The target is a DUF721 domain-containing protein from the Patescibacteria group.

Target sequence: MSLEPIRRFLPRAIQTAGIAEQVTAARVLFEAKQSLVRLWGEEKAAYVEMVSFAEGTLKIASRAGAALQELKMQTVRFQNDVNRVLGGKVVKKILLVNK

Starting minibinder sequence: SVEENLRKTRKIADALIHAIEELEKEAKKSDGEEAEEIRREIEILRIVLAKVLKKAAKQAKELAENQ

Predicted structure:
């Protein structure tokens, strides 16, 4: 299993510096937030935080249990949109955490 | 170990700074959707850079406190 960086857009300098995993994680978090904004609008999307991405798992947290419950009901739609933008099955699992 | 960790963290920051500078040059040479894609990548790299710089500052503080 590999958490491949988005290679066609990743500069060679990033790859040679050995930080591709960190850049990939940041891109996943950024694109996941944008995907949620498309699904919910900015106001609702602001209720959740994209916390981390590692080993195919995207961790999302919120104080609002209702927002987490709604996201749980829409997990497949959300995950598919994120992966569509990322160009492959990058996100394999979503972990929802109440903070 | 703290000194070595700080050195590694600084190398990562330097790589990010250089990558951002190269992408900024490419964005100026581009237009439309291509330029927008490059600026999005720059924004992602700046997010990573901010985190790396925070980590370096914390490591530098720990090093100074240890004598």
């Amino acid at each position: 299993m590999s958490l491949e960086p988005i290679r066609r857009f990743l500069p060679r300098a990033i790859q040679t510096a050995g930080i591709a995993e960190q850049v990939t994680a940041a891109r996943v978090l950024f694109e996941a937030k944008q995907s949620l904004v498309r699904l919910w609008g900015e106001e609702k999307a602001a209720y959740v935080e994209m916390v981390s991405f590692a080993e195919g798992t995207l961790k999302i947290a919120s104080r609002a249990g209702a927002a987490l419950q709604e996201l749980k009901m829409q997990t497949v739609r959300f995950q598919n949109d994120v992966n569509r933008v990322l160009g492959g099955k990058v996100v394999k699992k979503i972990l929802l955490v109440n903070k | 170990s703290v000194e070595e960790n700080l050195r590694k963290t600084r190398k990562i920051a330097d790589a990010l700074i250089h990558a951002i500078e190269e992408l900024e040059k490419e964005a100026k040479k581009s237009d439309g959707e291509e330029a927008e894609e490059i600026r999005r990548e720059i924004e992602i790299l700046r997010i990573v850079l901010a985190k790396v710089l925070k980590k370096a500052a914390k490591q530098a503080k720990e090093l100074a406190e240890n004598q």

All structures and binding effects described here are computed rather than measured.

## Variant 1: binder positions 43 and 44

The model suggests that p.Glu43Leu with p.Ile44Trp leaves affinity for the target lower than before. Both substitutions make the binder's second helix more hydrophobic, but neither the starting design nor the variant docks reliably, so no contacts explain the loss. The starting design remains the parent.

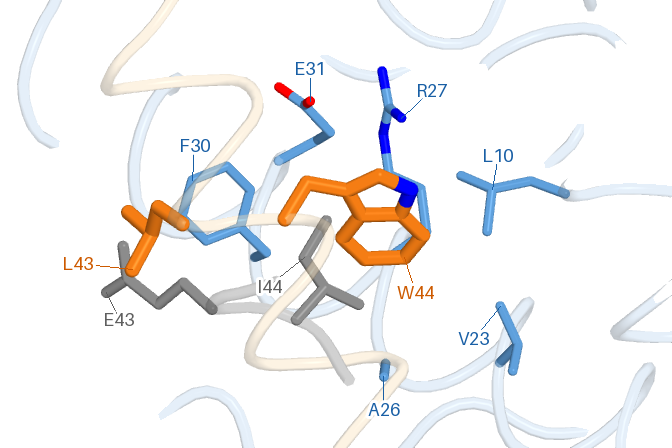
Substitutions p.Glu43Leu and p.Ile44Trp with target Ala26, Arg27 and Phe30; old side chains are gray, new ones orange and target residues blue. Throughout, dashed lines are the polar contacts of just the one model drawn; only those that persist from model to model count as bonds in the text.

## Variant 2: binder position 38

The modeled complex suggests that p.Ile38Leu makes little difference to binding. Leucine has the same size as isoleucine but branches farther from the backbone. The binder's placement is uncertain with either residue, and the substitution is not kept.

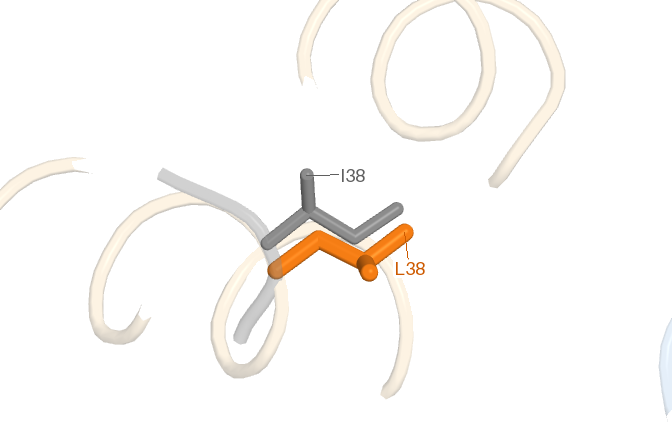
Substitution p.Ile38Leu, with no target residue near enough to be drawn.

## Variant 3: binder position 40

Once p.Arg40Lys is made, the predicted interaction with the target is strengthened. The binder now docks in a defined way, with its Lys40 lying against target Phe30 and forming a salt bridge with target Glu31. Lysine suits such a spot, since its hydrocarbon stem can cover a ring while its amine reaches an acid. Arginine is also positive, however, and without a reliable earlier pose it is unclear why lysine does better. This variant becomes the parent.

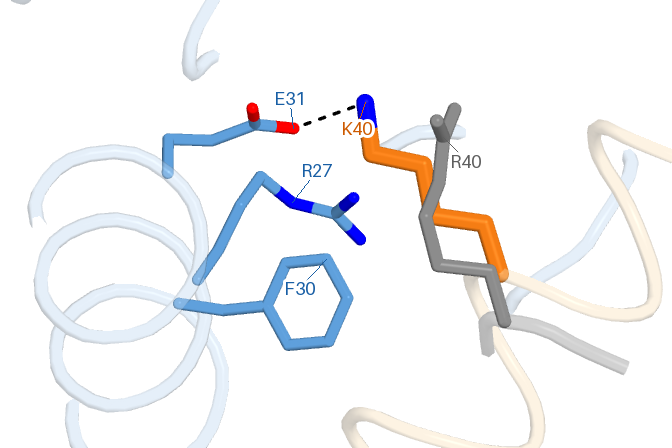
Substitution p.Arg40Lys with target Arg27, Phe30 and Glu31.

## Variant 4: binder positions 48 and 55

The variant combining p.Val48Ala and p.Lys55Met may well bind the target much more tightly than the parent, according to the model. Binder Val48 rests on target Val23, whereas the smaller Ala48 meets target Gln22 in a shifted pose. Position 55 has no lasting contact as either lysine or methionine.

In the new arrangement, binder Ile12 moves from target Ile19 to Gln22, and binder Leu16 leaves target Ile14. Binder Ile47 gains target Ala26, and binder Lys51 hydrogen-bonds to the backbone of target Val51. A smaller residue at 48 may let the helix settle differently, but neither substitution is tested alone. Both are carried forward.

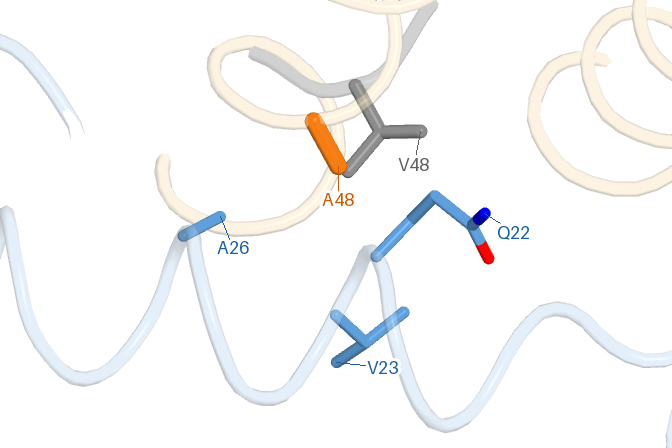
Substitution p.Val48Ala with target Gln22, Val23 and Ala26.

## Variant 5: binder positions 11 and 15

With p.Lys11Ser and p.Ala15Gly, the predicted affinity falls sharply. Position 11, in the first helix, has no stable target contact before or after. Binder Ala15 grazes target Ile14, Ala17 and Ile19, while Gly15 grazes target Ala13 and Ile19. Binder Ile12 also trades target Gln22 for Gly18 and Ile19. Serine and glycine both favor helices less than the residues they replace, which may unsettle this segment. The parent stays.

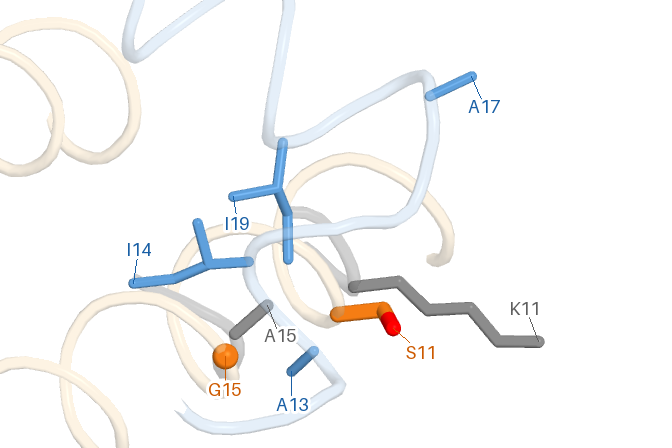
Substitutions p.Lys11Ser and p.Ala15Gly with target Ala13, Ile14, Ala17 and Ile19.

## Variant 6: binder positions 22 and 44

Together, p.Glu22Lys and p.Ile44Leu greatly weaken predicted binding. The binder adopts a different pose, in which Lys22 lies against target Ile19 and Gln22, whereas binder Glu22 only brushes target Phe9 and Pro11. The parent's Ile44 nestles among target Ala26, Arg27 and Phe30, but Leu44 has no steady partner. Either the charge reversal or the altered branching could drive the rearrangement, and both are dropped.

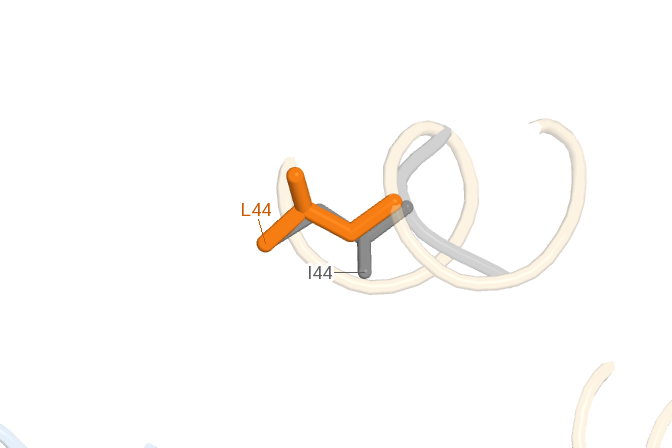
Substitution p.Ile44Leu, with the old binder laid onto the new pose and no target residue near enough to be drawn.

## Variant 7: binder position 15

The model suggests that p.Ala15Gly alone leaves affinity far lower than before. Of alanine's light contacts with target Ile14, Ala17 and Ile19, glycine retains only Ile19, and binder Glu26 loses target Phe9. The missing methyl group covers little surface, so glycine's flexibility probably adds to the cost. Ala15 is retained.

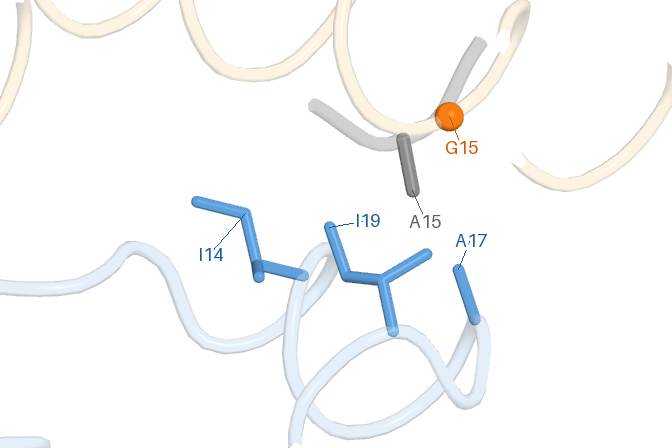
Substitution p.Ala15Gly with target Ile14, Ala17 and Ile19.

## Variant 8: binder position 40

The modeled complex suggests that p.Lys40Leu loosens binding considerably. Leucine still lies against target Phe30 but cannot form lysine's salt bridge with target Glu31. That charge pair therefore seems important, although the earlier arginine indicates that a positive charge does not suffice. Lys40 stays.

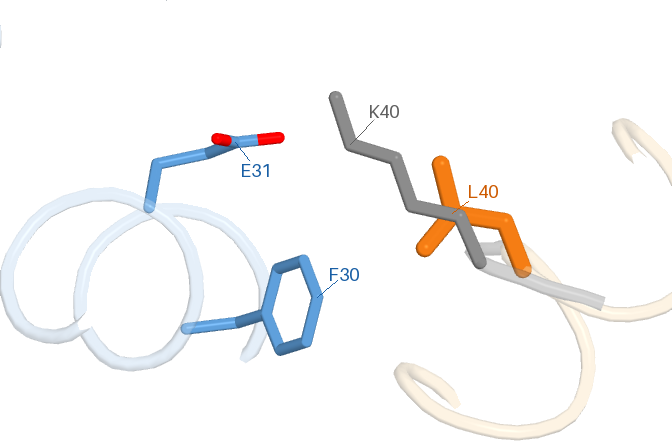
Substitution p.Lys40Leu with target Phe30 and Glu31.

## Variant 9: binder position 11

Once p.Lys11Ser is made by itself, the predicted interaction is severely undermined. Neither side chain holds a contact with the target, and binder Ala19 even gains packing against target Ile14, so the contacts do not explain the result. Lysine may support the helix or contribute longer-range electrostatics. Each substitution from variant 5 is thus costly by itself, and the parent is unchanged.

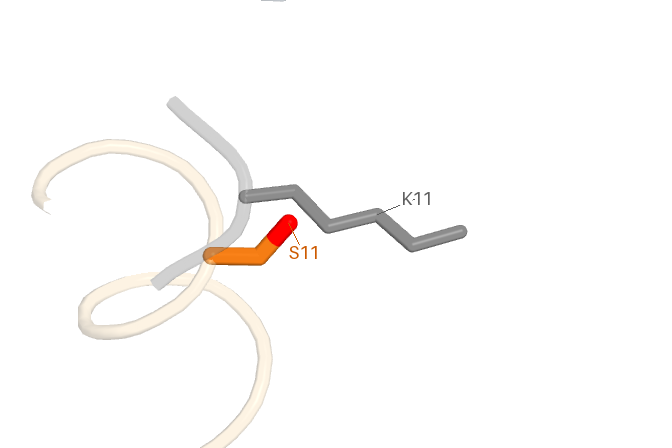
Substitution p.Lys11Ser, with no target residue near enough to be drawn.

## Variant 10: binder positions 15 and 47

The variant with p.Ala15Leu and p.Ile47Leu is expected to bind much less tightly than the parent. Binder Leu15 presses on target Ala17 in place of alanine's glancing contacts, and binder Leu47 keeps isoleucine's partners, target Ala26 and Phe30. Binder Ala48, however, loses target Gln22. Extra bulk at 15 or a new shape at 47 might nudge the helices out of place. Neither is kept.

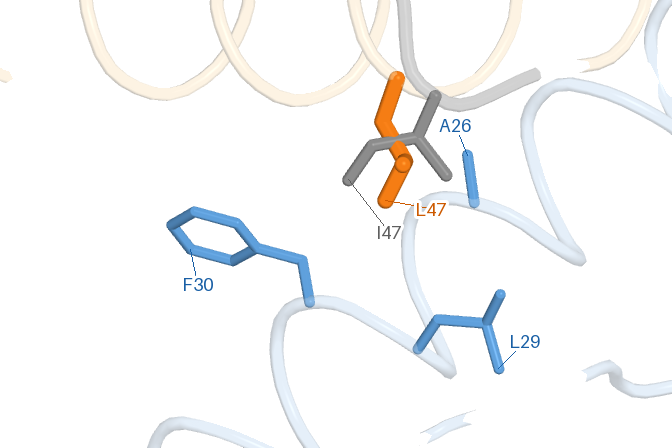
Substitution p.Ile47Leu with target Ala26, Leu29 and Phe30.

## Variant 11: binder position 19

With p.Ala19Met, the computed affinity falls. Binder Ala19 scarcely reaches target Leu10 and Ile14, while methionine packs against both and against target Ala13 and Ile19. Binder Ile12 also gains target Ile19, but binder Glu26 loses target Phe9. The longer side chain may fill this hydrophobic patch at the expense of the fit farther along the helix. Ala19 stays.

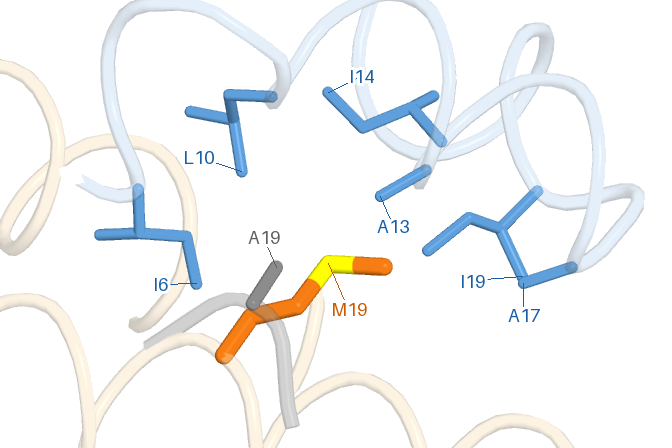
Substitution p.Ala19Met with target Leu10, Ala13, Ile14 and Ile19.

## Variant 12: binder position 16

The substitution p.Leu16Ile weakens binding in the prediction. Leucine sits firmly against target Ile19, which isoleucine only skims, and binder Leu45 loses target Val23. Branching next to the backbone probably puts the bulk where it serves this surface less well. The parent keeps Leu16.

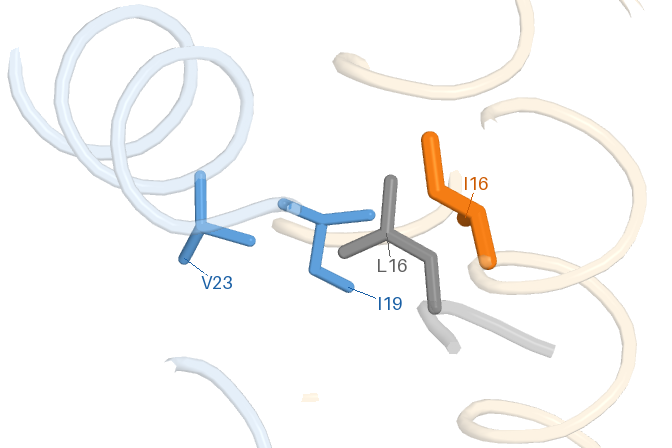
Substitution p.Leu16Ile with target Ile19 and Val23.

## Variant 13: binder positions 43 and 47

The model suggests that p.Glu43Leu with p.Ile47Val leaves affinity far below the parent's. Binder position 43 touches target Phe30 as either glutamate or leucine. The shorter Val47 keeps target Ala26 but no longer reaches Phe30, and binder Ala48 loses target Gln22. Reduced cover of the aromatic ring is a plausible cause, though this pair cannot separate the two effects. Both are discarded.

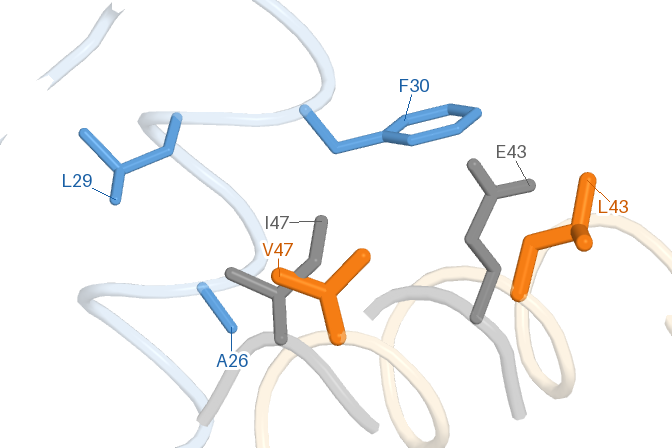
Substitutions p.Glu43Leu and p.Ile47Val with target Ala26, Leu29 and Phe30.

## Variant 14: binder position 38

The modeled complex suggests that p.Ile38Lys loosens binding. In the current parent, Ile38 rests on target Phe9, whereas lysine finds no stable partner. Binder Glu26 also loses Phe9, binder Leu16 loses target Ile19, and binder Ile12 slips from target Gln22 to Ile19. The ring seems to prefer a hydrophobic neighbor here, consistent with the neutral leucine swap, although that parent lacked a reliable pose. Ile38 stays.

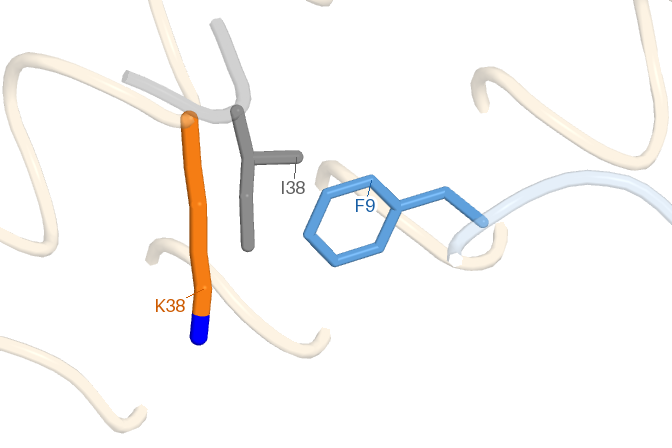
Substitution p.Ile38Lys with target Phe9.

## Variant 15: binder position 47

Once p.Ile47Val is made alone, the modeled interaction is greatly undermined. Binder Ile47 spans target Ala26 and Phe30, but with valine the binder no longer docks reliably. Valine is just one carbon smaller, so close filling of this spot appears to matter, and the substitution could account for the loss in variant 13. Ile47 is retained.

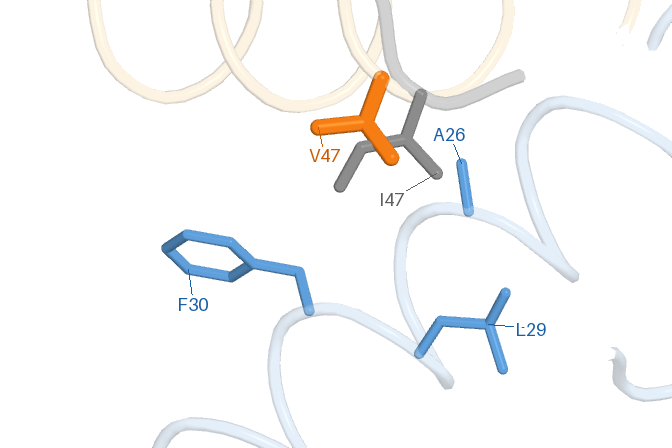
Substitution p.Ile47Val with target Ala26, Leu29 and Phe30.

## Variant 16: binder positions 44 and 45

The variant carrying p.Ile44Tyr and p.Leu45Gln is predicted to bind far less tightly than the parent. Binder Ile44 fits against target Ala26, Arg27 and Phe30, and binder Leu45 against target Ile6 and Val23, but the variant has no trustworthy pose. Tyrosine may be too bulky, or glutamine too polar for its hydrophobic neighbors. Neither is carried forward.

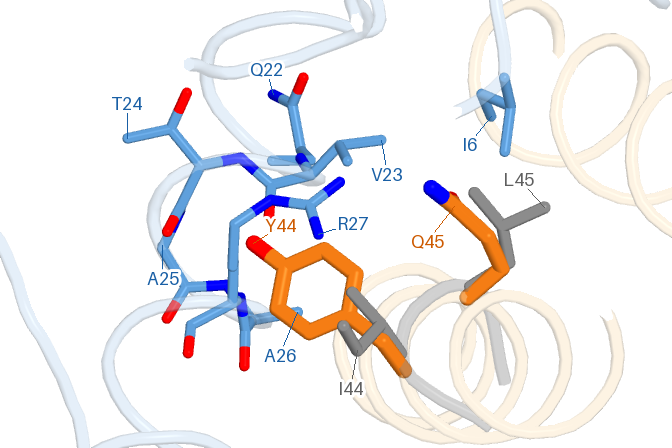
Substitutions p.Ile44Tyr and p.Leu45Gln, with the variant laid onto the parent's pose, near target Ile6, Val23, Ala26 and Arg27.

## Variant 17: binder positions 34 and 51

With p.Glu34Pro and p.Lys51Val, the predicted affinity falls. Proline gives up binder Glu34's faint contacts with target Arg8 and Phe9. Valine loses both binder Lys51's packing on target Leu29 and its hydrogen bond to the backbone of target Val51, having neither the reach nor a side-chain donor. That looks the likelier cause, but an effect of proline on the helix cannot be excluded. The parent stays.

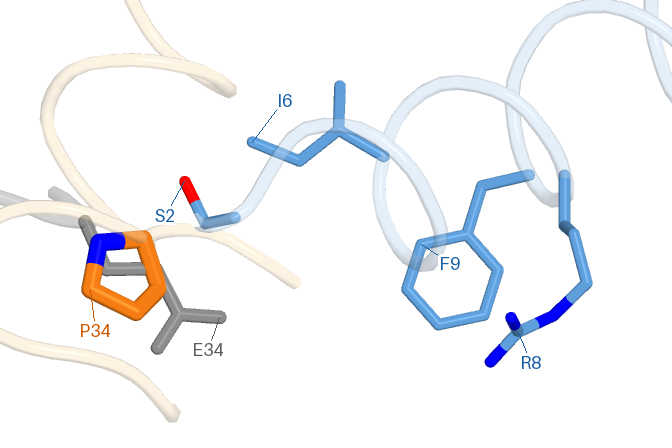
Substitution p.Glu34Pro with target Ile6, Arg8 and Phe9.

## What the predictions favor

The best design is variant 4, which carries p.Arg40Lys, p.Val48Ala and p.Lys55Met. It docks with confidence and is predicted to bind far better than the starting design.

Final sequence: SVEENLRKTRKIADALIHAIEELEKEAKKSDGEEAEEIRKEIEILRIALAKVLKMAAKQAKELAENQ

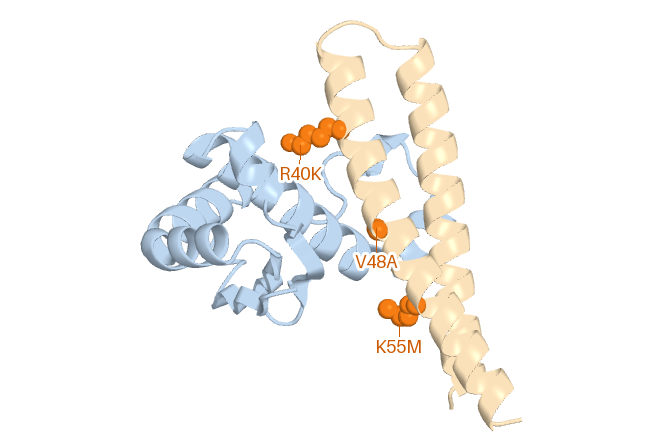
The final complex, with the target in pale blue, the binder in pale orange and side chains that differ from the start as orange spheres.

The predictions favor a second binder helix that fits closely along the target helix running from Gln22 to Glu31. Binder Ile44 and Ile47 cover target Ala26 and Phe30, and binder Leu45 meets target Ile6 and Val23. Medium-sized aliphatic side chains suit this core, while the small Ala48, favored together with Met55, sits beside binder Val52 at target Gln22.

Long charged side chains flank the core. Binder Lys40 pairs with target Glu31, binder Glu41 with target Arg27, and binder Lys51 reaches the backbone of target Val51. Of these, only Lys40 is tested in isolation. Elsewhere, the models favor hydrophobic cover of target Phe9 by binder Ile38, with Leu23 alongside, and of target Ile19 by binder Leu16.

The changes to avoid are shortening binder Ile47, removing the charge at 40, adding one at 38, and putting isoleucine at 16, methionine at 19, glycine at 15 or serine at 11. Aromatic residues at 44 also fare poorly, though they appear only in paired substitutions. Across these models, preserving the fit of both helices seems to matter more than adding hydrophobic contact at any one position.